Editing a nanobody against a HIT family protein

Target, a HIT family protein: MASIFTKIVQGEIPCHKIAENDNYFAFLDINPLTEGHTLVIPKKEVDYMFDLDDELLAGLHVFAKKVARALQKAVPCVRVGSCVMGLEVPHAHLHLIPFQMMSDMSFTNPKLNLTQDQLAEIAAKVRNHLDQ

Starting nanobody, numbered sequentially along the chain: QVQLVESGGGLVQAGGSLRLSCTASGRTISDFAVAWFRQAPGKERDRVSAITTGRGRTWYHDSVKGRFTISRDNAKNTVYLQMNSLKPEDTAVYYCAARFAYSGGFDGPYLYWGQGTQVTVSS

Predicted complex (target, then binder):
Amino acid sequence: MASIFTKIVQGEIPCHKIAENDNYFAFLDINPLTEGHTLVIPKKEVDYMFDLDDELLAGLHVFAKKVARALQKAVPCVRVGSCVMGLEVPHAHLHLIPFQMMSDMSFTNPKLNLTQDQLAEIAAKVRNHLDQ
Amino acid sequence: QVQLVESGGGLVQAGGSLRLSCTASGRTISDFAVAWFRQAPGKERDRVSAITTGRGRTWYHDSVKGRFTISRDNAKNTVYLQMNSLKPEDTAVYYCAARFAYSGGFDGPYLYWGQGTQVTVSS
């Protein structure tokens, strides 16, 4: 059974896309910790991030760097933090979280309650800052 | 779209048990975080239990911990709420609700709702 993230890559489930290439896909989290909270995934469905082969794992992080640089420009933040969790969706995903304070990075925090229109505006803003 | 249909409600004496079912159609239920809410007359609708998408981490309101168990059967496209040691204060209409969730957590707008099933616990 395909993961929800595979269904997003395939267009079966809508999302707020940031970036894509042959191997990787980036989109906004719909229950974000902070404005611009983004998920970066390999298109290949592997459950655990650290079960990815080395080349795919390394490429994911290089792809994520491009997204993180756009995030830094698009939303107010001190840094873009990153982490791997993976307790719910069995599809490797890297979190990119624009933050101002260390406490912003806690998954126990209340999530922002953004509308689909607000998420679309943020995604468009981030896309406008992708480096060429 | 997803449609949710609850079943399994009814009248039971205090101390008894019921199992509620929430069956999804139109989409795969494991694509969603699913929660049971309840609403007693004149009260706000409260979340009782939830199960996340994917692996199915669970959450319980303090008032039901140790008595209620939420579970999911992907083959039947169904989420269950096993309610044991029922009390008169558990009397309510119980609703199944679903939302998309990517990175865990139980909070957020639940967009898809069932019609509700009545649970009545007599003393």
């Amino acid at each position: 059974m395909a993961s929800i993230f595979t269904k997003i890559v395939q267009g079966e489930i809508p999302c707020h896309k940031i970036a894509e290439n042959d191997n990787y896909f980036a989109f906004l989290d719909i229950n974000p910790l902070t404005e611009g909270h983004t998920l970066v995934i390999p298109k290949k469905e592997v459950d655990y991030m650290f079960d990815l082969d080395d080349e795919l794992l390394a490429g994911l992080h290089v792809f994520a760097k491009k997204v993180a640089r756009a995030l830094q420009k698009a939303v107010p933040c001190v840094r873009v933090g990153s982490c791997v969790m993976g307790l719910e969706v069995p599809h490797a995903h890297l979190h990119l979280i624009p933050f101002q304070m260390m406490s912003d990075m806690s998954f126990t925090n209340p999530k922002l309650n953004l509308t689909q229109d607000q998420l679309a505006e943020i995604a468009a803003k981030v896309r406008n800052h992708l480096d060429q | 779209q997803v449609q949710l249909v609850e079943s399994g409600g009814g009248l039971v004496q205090a101390g008894g048990s019921l199992r509620l079912s929430c069956t999804a159609s139109g989409r795969t239920i494991s694509d969603f975080a699913v929660a049971w809410f309840r609403q007693a007359p004149g009260k706000e609708r409260d979340r009782v239990s939830a199960i996340t998408t994917g692996r199915g981490r669970t959450w319980y309101h303090d008032s039901v911990k140790g008595r209620f168990t939420i579970s999911r059967d992907n083959a039947k496209n169904t989420v269950y709420l096993q309610m044991n040691s029922l009390k008169p204060e558990d009397t309510a209409v119980y609703y199944c609700a679903a939302r998309f969730a990517y990175s865990g957590g139980f909070d957020g707008p639940y967009l898809y709702w069932g019609q509700g099933t009545q649970v009545t616990v007599s003393s």

All structures and binding effects here are computed, and none has been measured.

Problem: By your best estimate, does T52N+S103P+P109R strengthen, weaken or preserve binding?

Solution: It strengthens binding, by this estimate, and becomes the incumbent. In the binder's CDR3, Ser103 hydrogen-bonded to target Asp29, whereas Pro103 nestles against target Phe5, Leu39, Val89, His93 and His95, a largely nonpolar site suited to its ring. Arg109 adds a hydrogen bond to target Asn113, while Asn52 in CDR2 only grazes target Glu88. No single edit can take the credit.

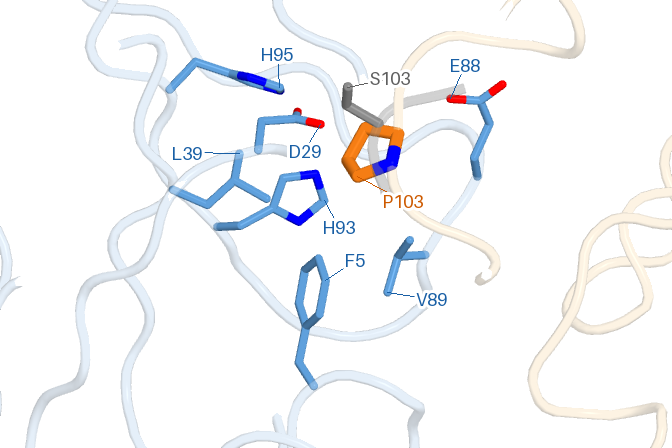
S103P near target Phe5, Leu39 and His95, with the old side chain gray, the new one orange and the target's residues blue. The close-ups each come from a single predicted structure, whose polar contacts are dashed; the text follows the consensus of the predictions, so the two can differ.

Problem: Can R55G+P103G be regarded as beneficial for predicted engagement of the target?

Solution: No, it is highly detrimental, and no reliable pose emerges. Glycines can replace neither the proline's packing nor the salt bridge from Arg55, in CDR2, to target Asp47. Either loss could be responsible.

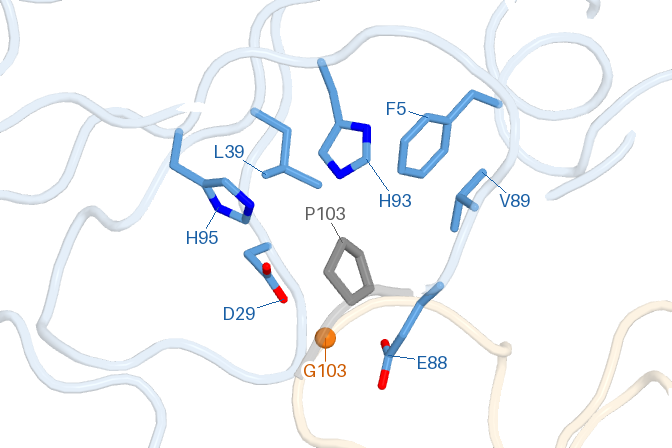
P103G with target Phe5, Leu39, Val89 and His95.

Problem: Does R57K+F100K impair modelled binding?

Solution: Yes, severely, leaving the pose uncertain. Arg57 in CDR2 paired with target Glu88, and Phe100 in CDR3 lay against target Ile4, Ile13 and Pro14. Lysine keeps the charge at 57 but plausibly suits the greasy patch at 100 poorly.

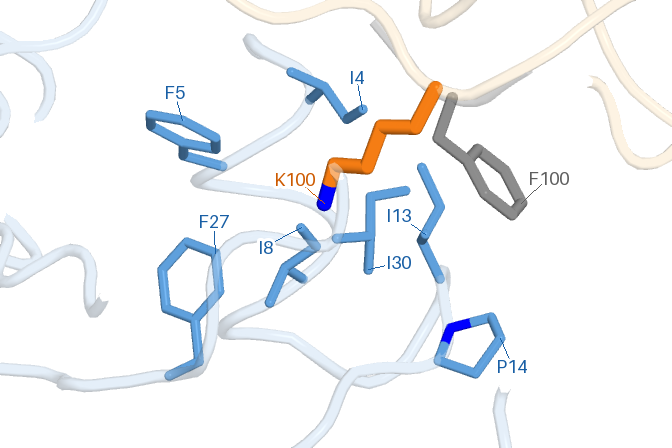
F100K, laid onto the earlier pose, with target Ile4, Ile13 and Pro14.

Problem: How would you characterise the impact of D31Q on the bound state?

Solution: It is predicted to be greatly destabilised, with no dependable pose. Asp31 in CDR1 formed a salt bridge with target Lys7 and touched target Ile13. Neutral, longer glutamine cannot form that bridge, which suggests the aspartate is an anchor.

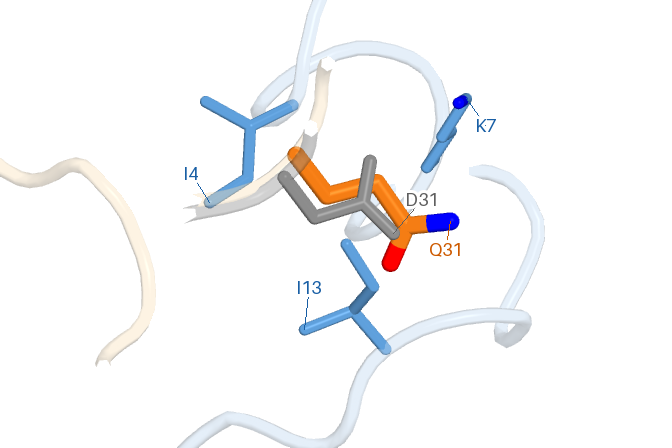
D31Q with target Ile4, Lys7 and Ile13.

Problem: What is the effect of N52R+R57M+P103W on expected affinity?

Solution: It falls sharply, and the binder cannot be placed with confidence. Methionine forfeits Arg57's pairing with target Glu88, arginine adds bulk at 52, and tryptophan may overfill the proline's niche. The three effects cannot be separated.

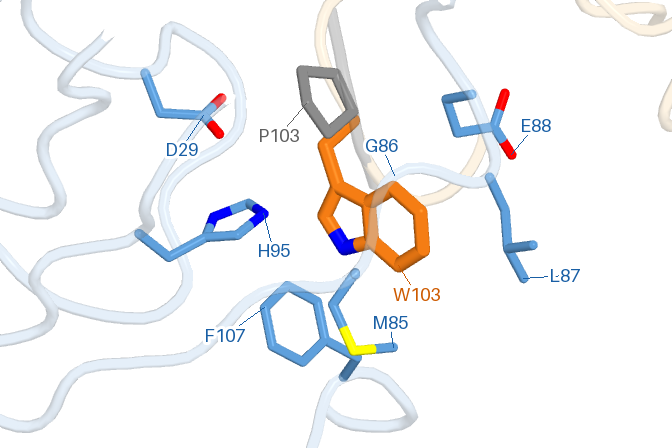
P103W with target Asp29, Glu88, His95 and Phe107.

Problem: Suppose G105S+D107N were present. Would the model make this a poorer binder?

Solution: Yes, a poorer one. In CDR3, Gly105's backbone hydrogen bond to target Glu88 gives way to serine resting against target Lys111. Asn107, like the aspartate before it, only brushes the target. The lost bond may matter, as may Arg55's lost contact with target Pro90.

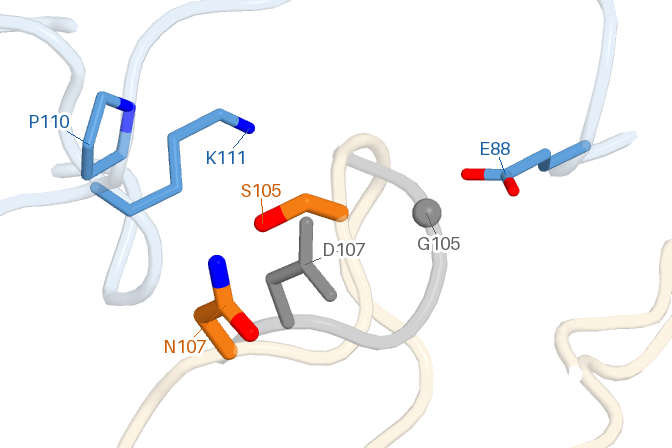
G105S+D107N with target Glu88, Pro110 and Lys111.

Problem: Would you estimate that P103T+G105L strengthens, weakens or preserves binding?

Solution: It weakens binding, by this estimate. Thr103 hydrogen-bonds to target Asp29 but gives up the proline's packing on target Phe5, Val89 and His93. Binder residues 104 and 105 also lose their backbone bonds to target Glu88. The new polar contacts apparently do not compensate.

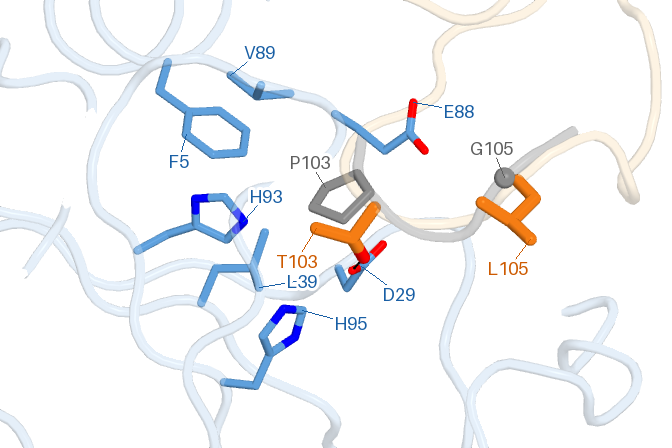
P103T+G105L with target Phe5, Asp29, Glu88 and Val89.

Problem: Can A101L be regarded as beneficial for engaging the target?

Solution: Yes, it is predicted to be beneficial, and this mutant becomes the incumbent. Ala101 in CDR3 scarcely reached target Ile4, while the larger leucine packs against it. Target Glu88 now hydrogen-bonds to binder Asn52 instead of Gly104 and Gly105. Both the nonpolar contact and this rearrangement may contribute.

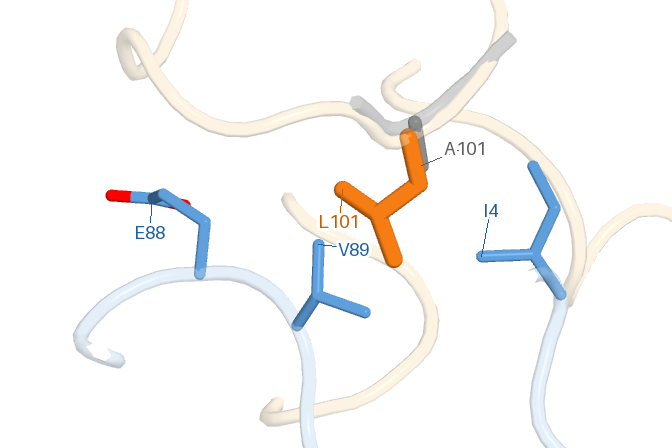
A101L with target Ile4, Glu88 and Val89.

Problem: Does F100V impair computed binding?

Solution: Yes, badly. Phenylalanine spanned target Ile4 and Ile13, whereas valine meets Ile4 and Ile30 and loses Ile13. Binder Leu101 also slips off target Ile4. Being nonpolar seems insufficient here without the ring's reach.

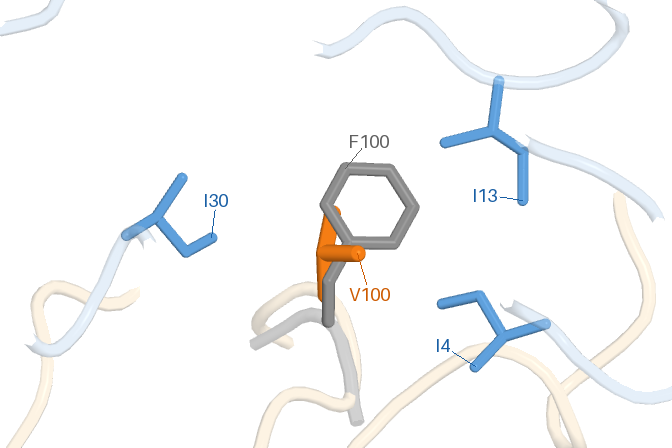
F100V with target Ile4, Ile13 and Ile30.

Problem: How does Y102F+L111D affect the modelled bound state?

Solution: It is essentially unaltered, so the incumbent stays. Phe102 in CDR3 keeps tyrosine's contacts with target Ile8, Phe27, Asp29, Ile30 and Leu39, exchanging Ile4 for Phe5, so the hydroxyl looks dispensable. Binder position 111 makes no lasting contact as either residue.

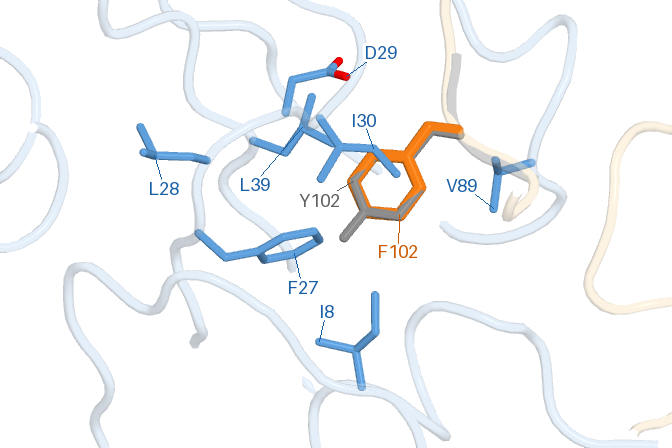
Y102F with target Ile8, Phe27, Ile30 and Leu39.

Problem: How would you evaluate the effect of R27S+T28M+R55Q on predicted affinity?

Solution: It decreases greatly. Arg55 paired with target Asp47 and hydrogen-bonded to the backbone of target Gly86, Leu87 and Val89, while neutral glutamine merely leans on Glu88. In CDR1, Ser27 loses arginine's hold on target Glu12 and Ile13, and Met28 finds no partner. The Arg55 network is a likely, though not isolated, cause.

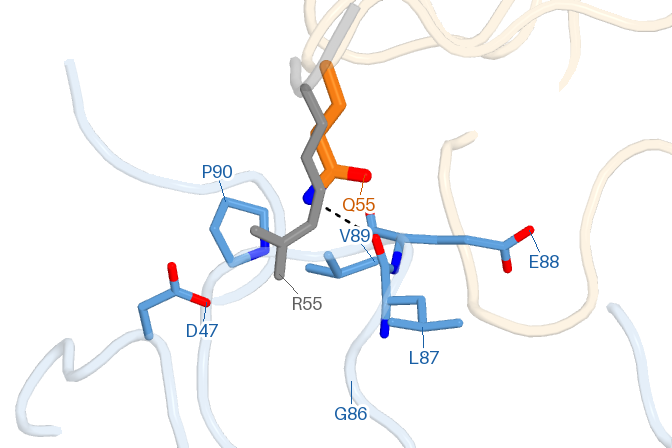
R55Q with target Asp47, Gly86, Leu87 and Glu88.

Problem: Suppose F100R+Y102R were present. Would you expect a poorer binder?

Solution: Yes, a far poorer one is predicted, with no credible pose. Both aromatic rings lay on nonpolar target residues, including Ile4, Ile8 and Ile13. Burying charged arginines there is probably costly.

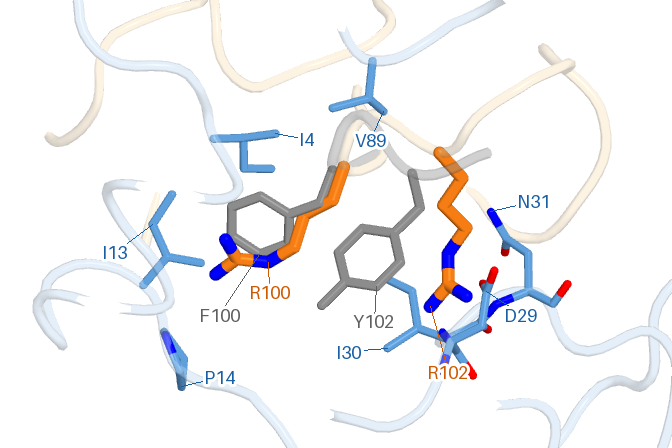
F100R+Y102R, laid onto the earlier pose, with target Ile4, Ile13 and Ile30.

Problem: By your best estimate, does N52Y+G105R strengthen, weaken or preserve binding?

Solution: It weakens binding markedly, by this estimate, and the pose is unresolved. Asn52 hydrogen-bonded to both the side chain and backbone of target Glu88, with Gly105 close by. Two bulky replacements may crowd that loop.

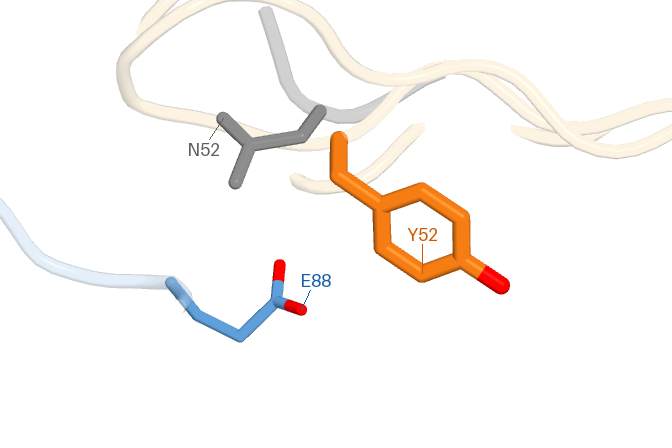
N52Y, laid onto the earlier pose, with target Glu88.

Problem: Can D31A+R55K+L101P be regarded as beneficial for modelled engagement?

Solution: No, it is very detrimental, yielding no trustworthy pose. Alanine cannot pair with target Lys7, lysine offers the target's Gly86 loop fewer hydrogen-bond donors than arginine, and proline replaces the leucine on target Ile4. Any of these could contribute.

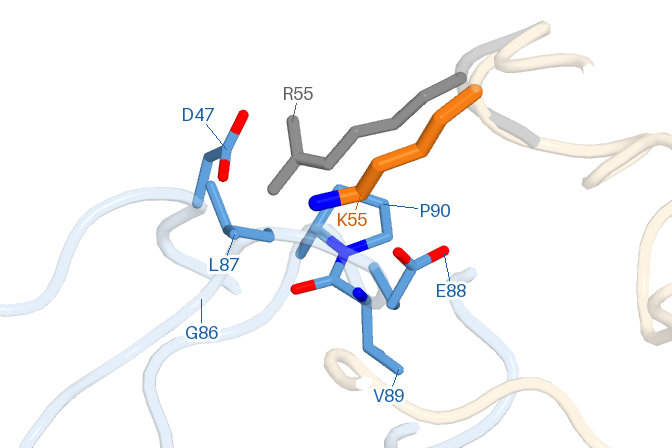
R55K, laid onto the earlier pose, with target Asp47, Gly86 and Leu87.

Problem: Does R99G+Y102F impair predicted binding?

Solution: No, it improves it, and this mutant becomes the incumbent. Arg99 in CDR3 only skimmed target Asn31, and glycine makes no steady contact. Phe102 adds target Phe5 to tyrosine's partners, and binder Arg109 gains a backbone bond to target Asn31, though Leu101 leaves target Ile4. Since Y102F changed little alongside L111D, R99G may help the loop settle, but it is never tested alone.

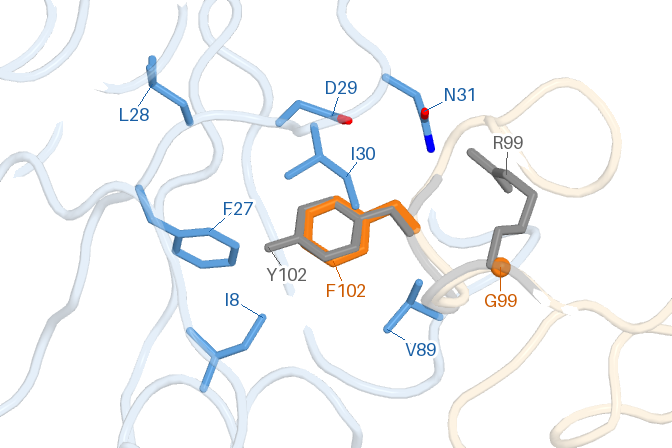
R99G+Y102F with target Ile8, Phe27, Ile30 and Asn31.

Problem: How would you characterise the impact of D31E+G105E on the computed bound state?

Solution: It is strongly destabilised, with no convincing pose. Glu31 keeps the charge that paired with target Lys7 but may be too long, while Glu105 puts an acid near target Glu88, where repulsion is plausible.

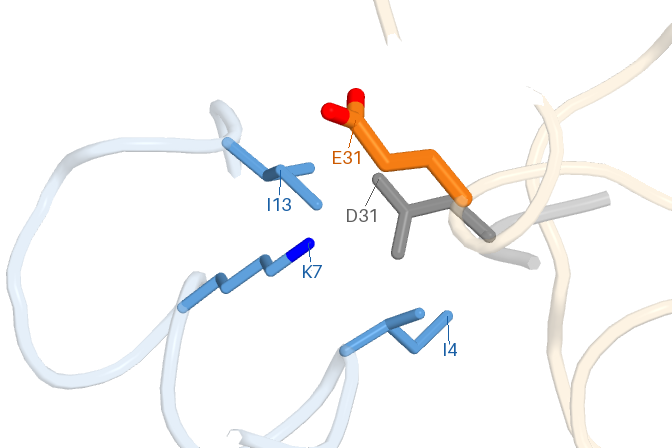
D31E with target Ile4, Lys7 and Ile13.

Problem: What is the effect of G54S+F102M on expected affinity?

Solution: It increases, and this mutant becomes the incumbent. Ser54 in CDR2 lightly touches target Pro90, which glycine did not, and neighbouring Arg55 gains packing on target Leu87 and Glu88. Flexible Met102 retains target Phe5, Asp29 and Ile30 but drops the ring's other partners. The contacts do not clearly explain the gain.

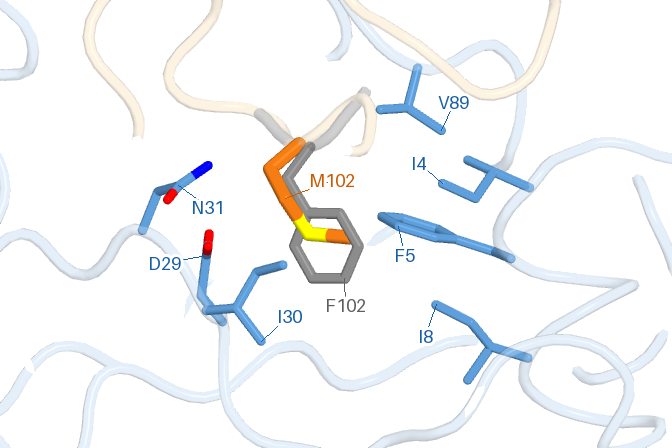
F102M with target Phe5, Asp29 and Ile30.

Problem: Suppose F100I were present. Would the model make this a poorer binder?

Solution: Yes, a much poorer one. Phe100 covered target Ile4, Ile13 and Ile30, but isoleucine keeps no stable contact and the pose shifts. As with valine, a branched side chain seems unable to stand in for the flat ring.

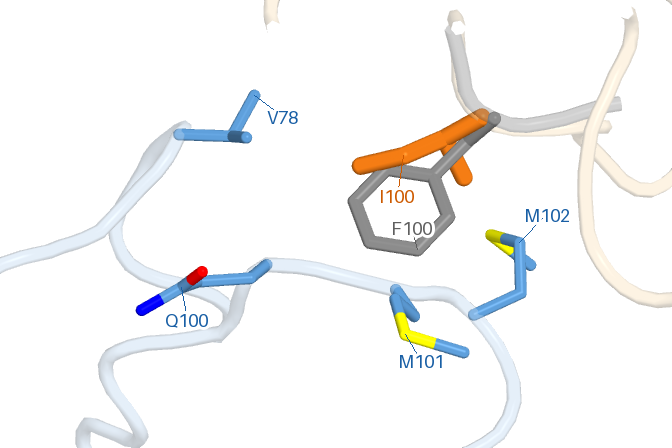
F100I, with the old binder laid onto the new pose, and target Val78, Gln100, Met101 and Met102.

The best design carries T52N+G54S+R99G+A101L+Y102M+S103P+P109R. It has a confidently modelled interface and is predicted to bind far better than the starting nanobody.

Final sequence: QVQLVESGGGLVQAGGSLRLSCTASGRTISDFAVAWFRQAPGKERDRVSAINTSRGRTWYHDSVKGRFTISRDNAKNTVYLQMNSLKPEDTAVYYCAAGFLMPGGFDGRYLYWGQGTQVTVSS

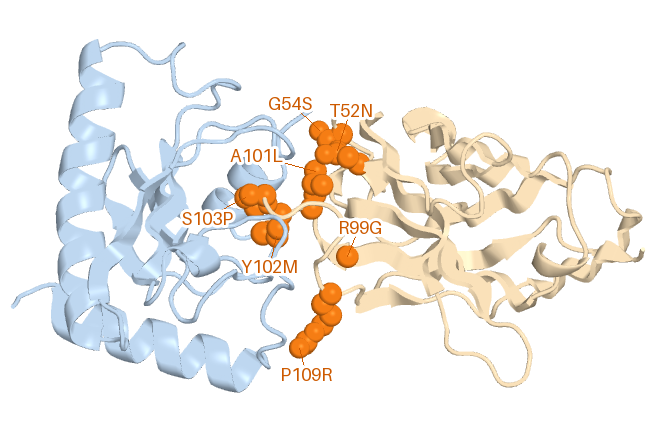
The whole final complex, with the target pale blue, the binder pale orange and side chains that differ from the start as orange spheres.

The predictions favor a nonpolar CDR3: phenylalanine at 100 over target Ile4, Ile13 and Ile30, leucine over alanine at 101, methionine or an aromatic ring at 102, and proline at 103 against target Phe5, Leu39, Val89, His93 and His95. Around this core they favor binder Asp31 for target Lys7, Arg55 for target Asp47 and the Gly86 loop, Asn52 and Arg57 for target Glu88, and Arg109 for target Asn113.

They disfavor valine or isoleucine at 100 and glutamine at 31, each tested alone. On the weaker evidence of combined edits, they also disfavor charges at 100 or 102, bulk at 52, and replacing the binder's Arg55, Arg57, Pro103 or Gly105.